# Side-chain replacements in a minibinder for a DUF4198 protein

The target is a DUF4198 domain-containing protein from Sphingomonadaceae.

Target sequence: MPALLPLIRGAQRSKFDLLGNATSITTAQPFTVKVLYGGKGLAKTDVTLFREAGFYDGKKVAAELHTDASGKFTVTPPDAGRYLLLARYRDMAPSGAAARYYSYCVTLAFEAM

Starting binder: MEDDFFEIVLEELKEIAEEVGLSSEQFEELVEKMRFFFEIPGSSSRFELAIEFGDDGQVEIEPEILQ

In silico complex, binder last:
Amino acid sequence: MPALLPLIRGAQRSKFDLLGNATSITTAQPFTVKVLYGGKGLAKTDVTLFREAGFYDGKKVAAELHTDASGKFTVTPPDAGRYLLLARYRDMAPSGAAARYYSYCVTLAFEAM
Amino acid sequence: MEDDFFEIVLEELKEIAEEVGLSSEQFEELVEKMRFFFEIPGSSSRFELAIEFGDDGQVEIEPEILQ
Repeated sequence: MPALLPLIRGAQRSKFDLLGNATSITTAQPFTVKVLYGGKGLAKTDVTLFREAGFYDGKKVAAELHTDASGKFTVTPPDAGRYLLLARYRDMAPSGAAARYYSYCVTLAFEAM
Repeated sequence: MEDDFFEIVLEELKEIAEEVGLSSEQFEELVEKMRFFFEIPGSSSRFELAIEFGDDGQVEIEPEILQ
């Protein structure tokens, strides 16, 4: 039943966990983020940080980050403004699923003060 | 001015669509859903967006506004 997979996949989807820092992101202050898939940290996964202001100098990518063994990485926003975190992950679909694999794109926008 | 983050996400989606073999029609539906999400009032300061691609041609978008 494909209808049941969205409910299960919603609980297992990829996401960024701000580890309690969701309400106070300050420039020049490092904060730790975790990348999750199915509630587990995605180790050794690439994360791209985009800076909105970088659009005007042709350098949209502010940093290329990498998760550690537990799925964590650290961000230090250099300037006030809007940022976007983006990660991609591909997983093999379960045996018997209609798809052979799932490809995920997960983002988190935030503002640093 | 256009939402710069929509353009960034769109570029990434184009790469994924080519990788998984989405048809032009499937990709246009995905872009339409993404445009709708980025036009929702109150989505501007902090949001999370997860997009799932199956190689069977199914695409699911799960936006979440964080605040």

All structures and binding outcomes here are computed predictions, not measurements.

Design 1. E19M + E62Q replaces two binder glutamates: Glu19, in the first helix, forms salt bridges with target Arg88 and Arg90, and Glu62, in the second strand, with Arg13. The pair is predicted to be binding-neutral, so the starting binder remains the baseline. Met19 only grazes Arg88, while Gln62 rests against Arg13. These salt bridges appear dispensable here.

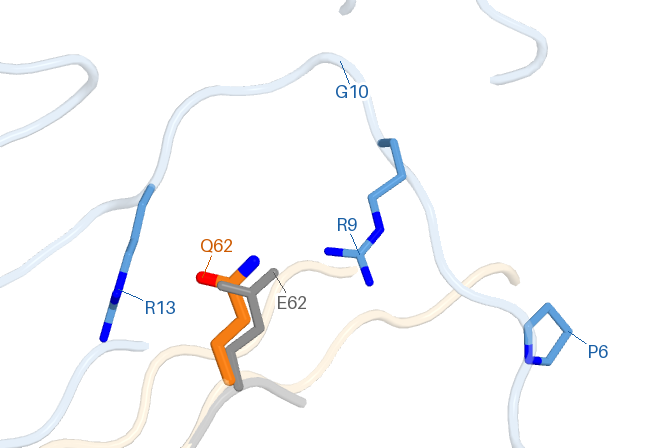
E62Q near target Pro6, Arg9, Gly10 and Arg13, with the old side chain gray, the new one orange and target residues blue. The close-ups each come from a single predicted structure, whose polar contacts are dashed; the discussion ignores those that don't recur across predictions.

Design 2. D55N alters a loop aspartate that lies against target Ala99, Arg100 and Tyr101, hydrogen-bonding to Arg100's backbone. Relative to the baseline, it seems to leave modelled complex formation unaffected. Asn55 keeps that bond and adds bonds to Tyr101, so hydrogen bonding may matter more here than charge.

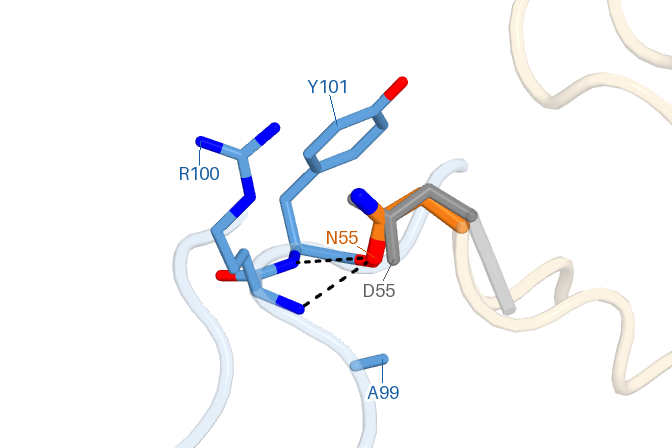
D55N with target Ala99, Arg100 and Tyr101.

Design 3. S44I replaces a loop serine whose backbone hydrogen-bonds to target Arg82. I'd call it neutral for predicted binding. Ile44 loses the bond and hardly reaches Arg82, suggesting that this link contributes little.

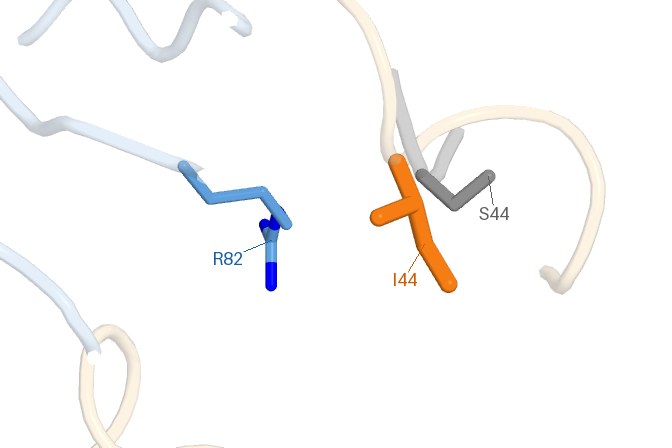
S44I with target Arg82.

Design 4. L49F changes a leucine in the binder's first strand that pairs, backbone to backbone, with target Thr107. With this replacement, the binder is expected to bind about as strongly. Phe49 preserves the pairing and leans on Thr107; one large hydrophobic side chain can apparently stand in for another.

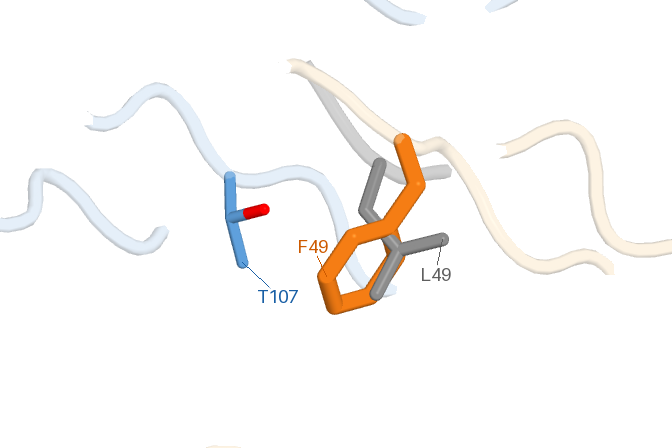
L49F with target Thr107.

Design 5. G54L adds a side chain to a first-strand glycine that brushes target Ala99, Tyr101 and Tyr102. There is reason to expect binding that is neither stronger nor weaker. Leu54 finds no lasting target contact, which probably leaves its hydrophobic surface unused.

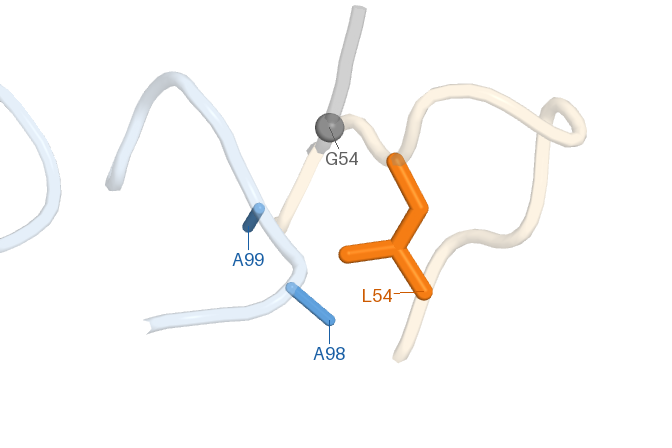
G54L near target Ala98 and Ala99, with the old binder laid onto the new pose.

Design 6. I8W + E62P replaces helix residue Ile8, nestled against target Phe50, Phe55 and Leu84, and Glu62, the partner of target Arg13. The pair is a large predicted loss for binding. The binder no longer has a reliable modelled position on the target. Tryptophan may crowd the hydrophobic patch, or proline may disrupt the strand; this design cannot tell them apart.

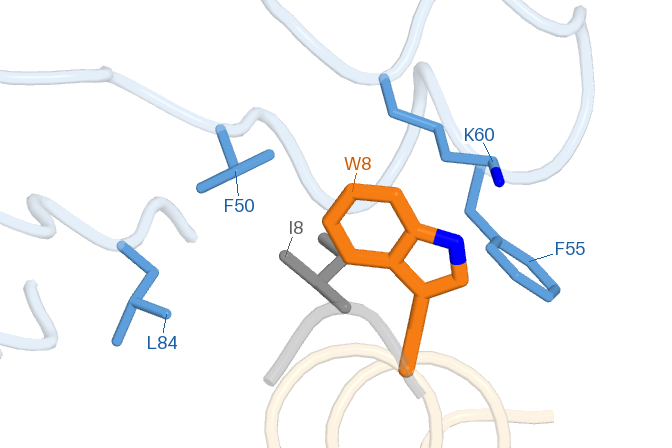
I8W with target Phe50, Phe55, Lys60 and Leu84.

Design 7. S45R replaces a loop serine in faint contact with target Ala109, Phe110 and Glu111. Relative to the baseline, it seems to favor modelled complex formation, and it is carried forward. Arg45 only skims Arg82, Ala109 and Phe110, while binder Glu19 gains a hydrogen bond from its backbone to target Tyr101. The local contacts don't explain the gain.

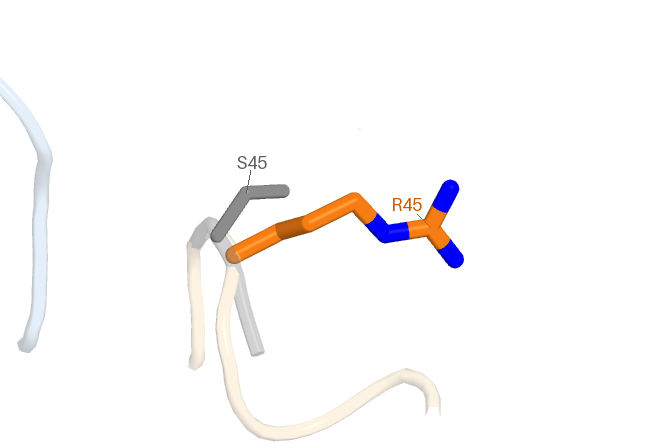
S45R, with no target residue close enough to draw.

Design 8. F47W + E52Q changes two first-strand residues. Phe47 sits against target Leu84 and pairs with Ala109; binder Glu52 forms a salt bridge with Arg9, touches Tyr102 and hydrogen-bonds to Tyr104. I'd call the pair a predicted winner, and both join the baseline. Trp47 keeps the same partners. Gln52 retains the tyrosines and trades Arg9 for Gly10 and Ala11, while binder Glu62 takes over the Arg9 salt bridge. A larger ring or this rearrangement could be responsible.

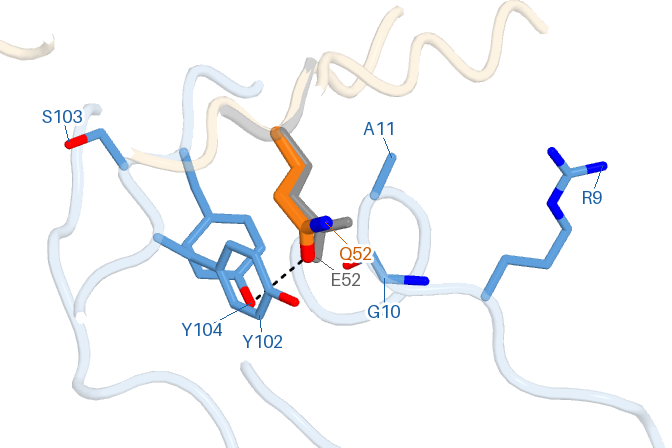
E52Q with target Arg9, Gly10, Ala11, Tyr102, Ser103 and Tyr104.

Design 9. L49G removes the side chain from Leu49, whose backbone bonds to target Thr107. Edited this way, the binder is expected to bind much less strongly. Gly49 still pairs with Thr107, but binder Ala50 and Gln52 lose target Ala11. Flexible glycine probably supports the strand poorly.

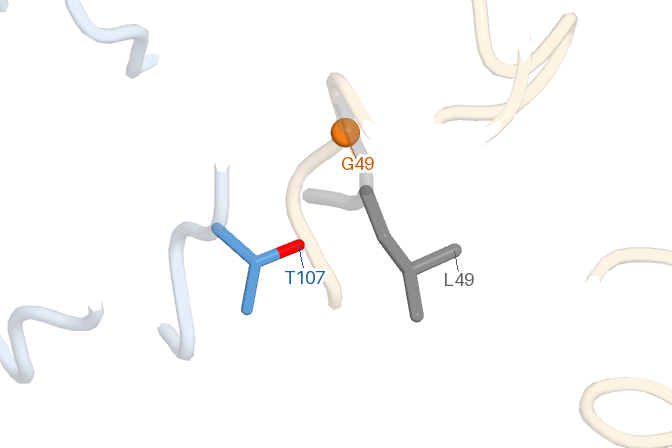
L49G with target Thr107.

Design 10. Q67N shortens the binder's last residue, which just reaches target Thr23. There is reason to expect essentially unchanged binding. Asn67 has no persistent target contact, and the terminus probably had little to lose.

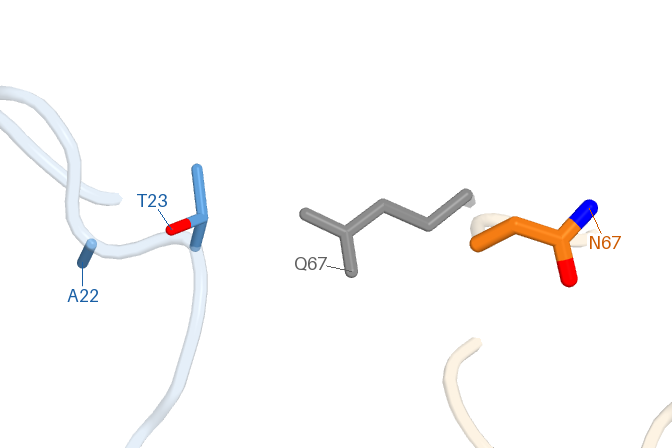
Q67N near target Ala22 and Thr23.

Design 11. F5M replaces a helix phenylalanine lodged among target Glu52, Arg82, Tyr83, Leu84 and Ala109. It is binding-neutral in the prediction. Met5 keeps all these partners except Ala109, suggesting that a flexible hydrophobic chain can do the ring's job.

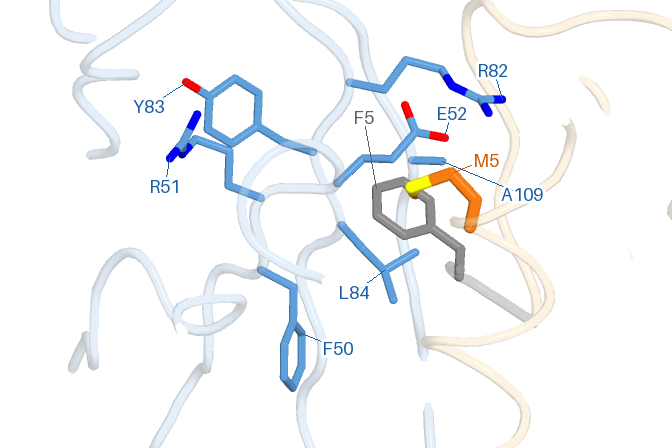
F5M with target Phe50, Arg51, Glu52, Arg82, Tyr83, Leu84 and Ala109.

Design 12. S44W returns to the loop serine bonded through its backbone to target Arg82. Against the baseline, it seems to leave computed complex formation much the same. Trp44 keeps the bond and lies against Arg82. As with isoleucine, extra bulk appears tolerated but unrewarded.

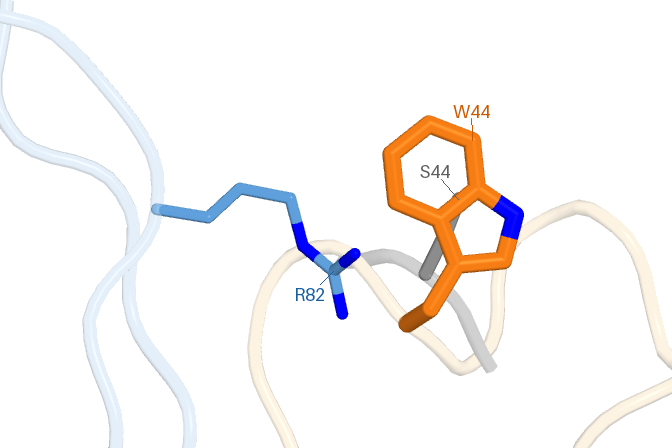
S44W with target Arg82.

Design 13. L49F + D56R changes Leu49, paired with target Thr107, and loop residue Asp56, which rests on target Ala98 and Ala99. I'd call the pair a heavy loser for predicted binding. Phe49 maintains the pairing, but Arg56 makes only glancing contact with Ala98. Since L49F was neutral alone, suspicion falls on D56R, although that comparison used an earlier baseline.

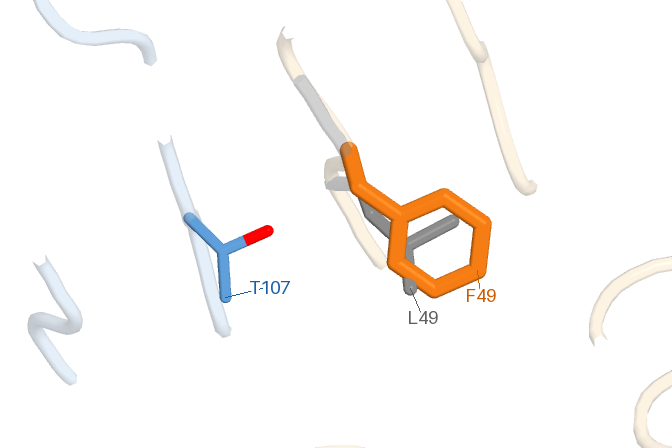
L49F with target Thr107.

Design 14. D56E + E62G lengthens Asp56, beside target Ala98 and Ala99, and truncates Glu62, which now touches target Arg9, Ala11 and Gln12. With both replacements, the binder is expected to bind far less strongly. Glu56 scarcely meets Ala98, and Gly62 gives up the Arg9 salt bridge, only brushing Leu7 and Ile8. A poorer loop fit, a looser strand or both could be at fault.

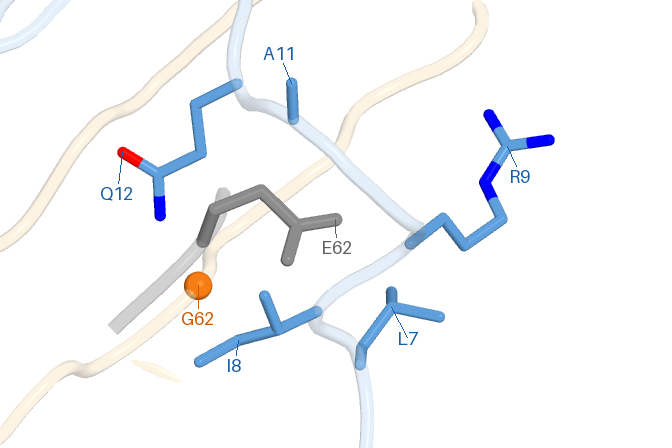
E62G with target Leu7, Ile8, Arg9, Ala11 and Gln12.

Design 15. L49R puts a charge at Leu49, opposite target Thr107. There is reason to expect much weaker binding. Arg49 keeps the backbone bonds, yet binder Ala50 and Gln52 again lose target Ala11. With leucine and phenylalanine tolerated, and glycine and arginine costly, this position probably needs hydrophobic bulk.

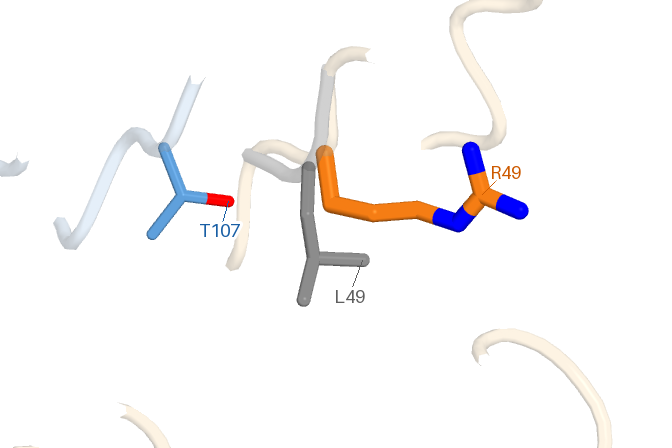
L49R with target Thr107.

Design 16. I51V trims a first-strand isoleucine whose backbone pairs with target Cys105. It is a predicted gain for binding and enters the baseline. Val51 keeps the pairing, binder Val9 now meets target Thr107, and binder Glu48 and Glu64 form salt bridges with target Lys15. The smaller, still strand-friendly side chain may let the binder settle more snugly.

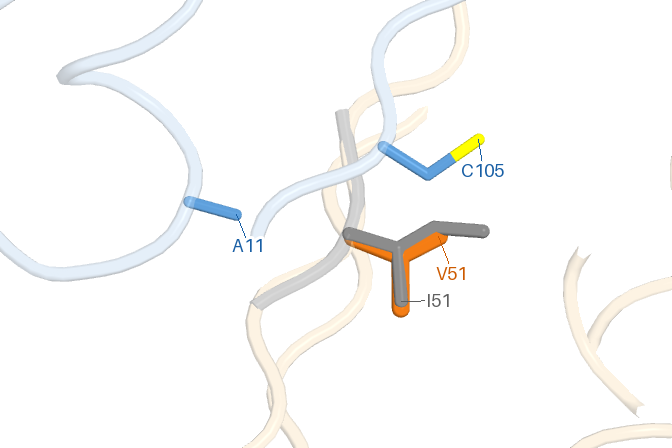
I51V with target Ala11 and Cys105.

Design 17. E7Q neutralizes a helix glutamate with no regular target partner. Relative to the baseline, it seems to have little effect on predicted complex formation. Gln7 also stays clear of the target, likely explaining the indifference.

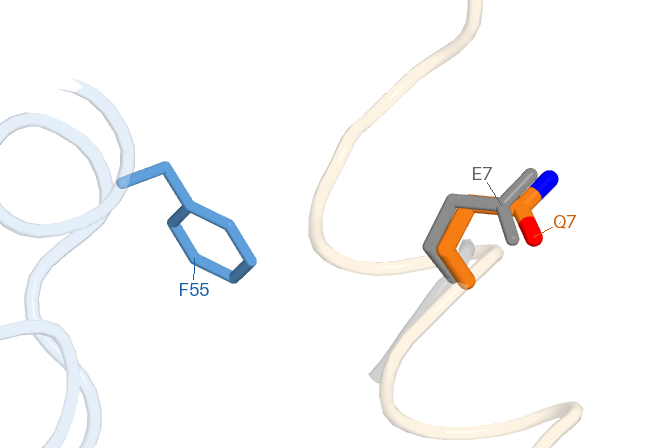
E7Q near target Phe55.

Design 18. F5E puts an acid in place of Phe5, among target Glu52, Arg82, Tyr83, Leu84 and Ala109. I'd call it a major loser for modelled binding. Glu5 forms a salt bridge with Arg82 but loses the other four partners. Given that methionine was tolerated, hydrophobic packing appears to be worth more than this charge pair.

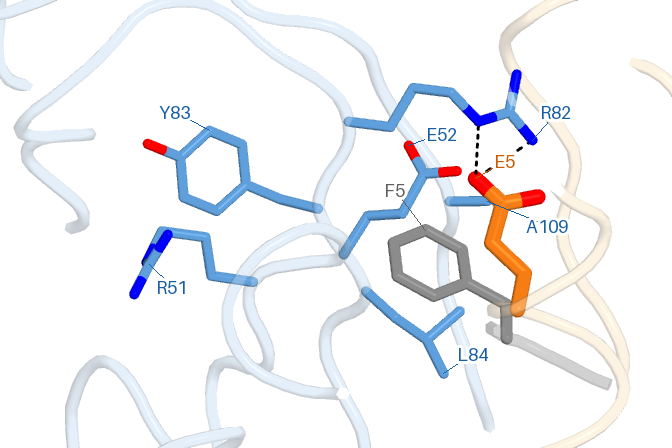
F5E with target Arg51, Glu52, Arg82, Tyr83, Leu84 and Ala109.

The best overall is design 16, carrying S45R + F47W + I51V + E52Q. It is predicted to bind far better than the starting binder, with a confidently modelled interface.

Final binder: MEDDFFEIVLEELKEIAEEVGLSSEQFEELVEKMRFFFEIPGSSRRWELAVQFGDDGQVEIEPEILQ

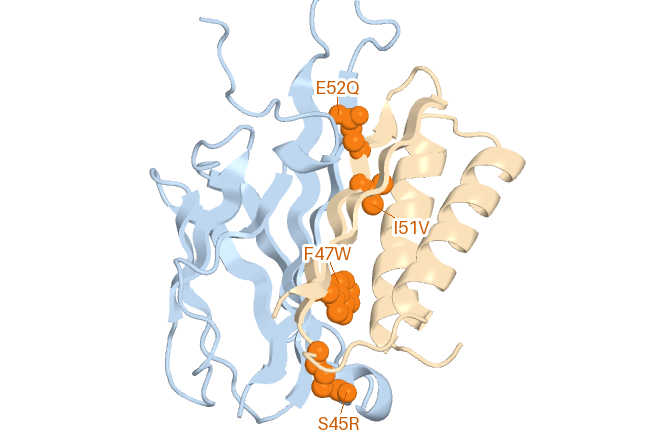
The final complex, with the target pale blue, the binder pale orange and side chains that differ from the start as orange spheres.

The predictions favor a binder strand whose residues 47, 49, 51 and 53 pair with target Ala109, Thr107, Cys105 and Ser103. Side chains matter even along this backbone seam: position 49 prefers a large hydrophobic residue, and 51 prefers valine to isoleucine. Trp47 and Gln52 are favored as a pair, and Arg45 helps for unclear reasons.

On the binder's helix, the predictions favor phenylalanine or methionine at 5, against target Tyr83 and Leu84. The best design also retains Ile8 on target Phe50, Phe55 and Leu84, and acids at 12, 15 and 19 facing target Arg88. Positions 7, 44, 54 and 67 tolerate the replacements tried.

Avoid glutamate at 5 and glycine or arginine at 49. Be wary, too, of tryptophan at 8, longer side chains at 56, and proline or glycine at 62, though their predicted losses come only from paired replacements.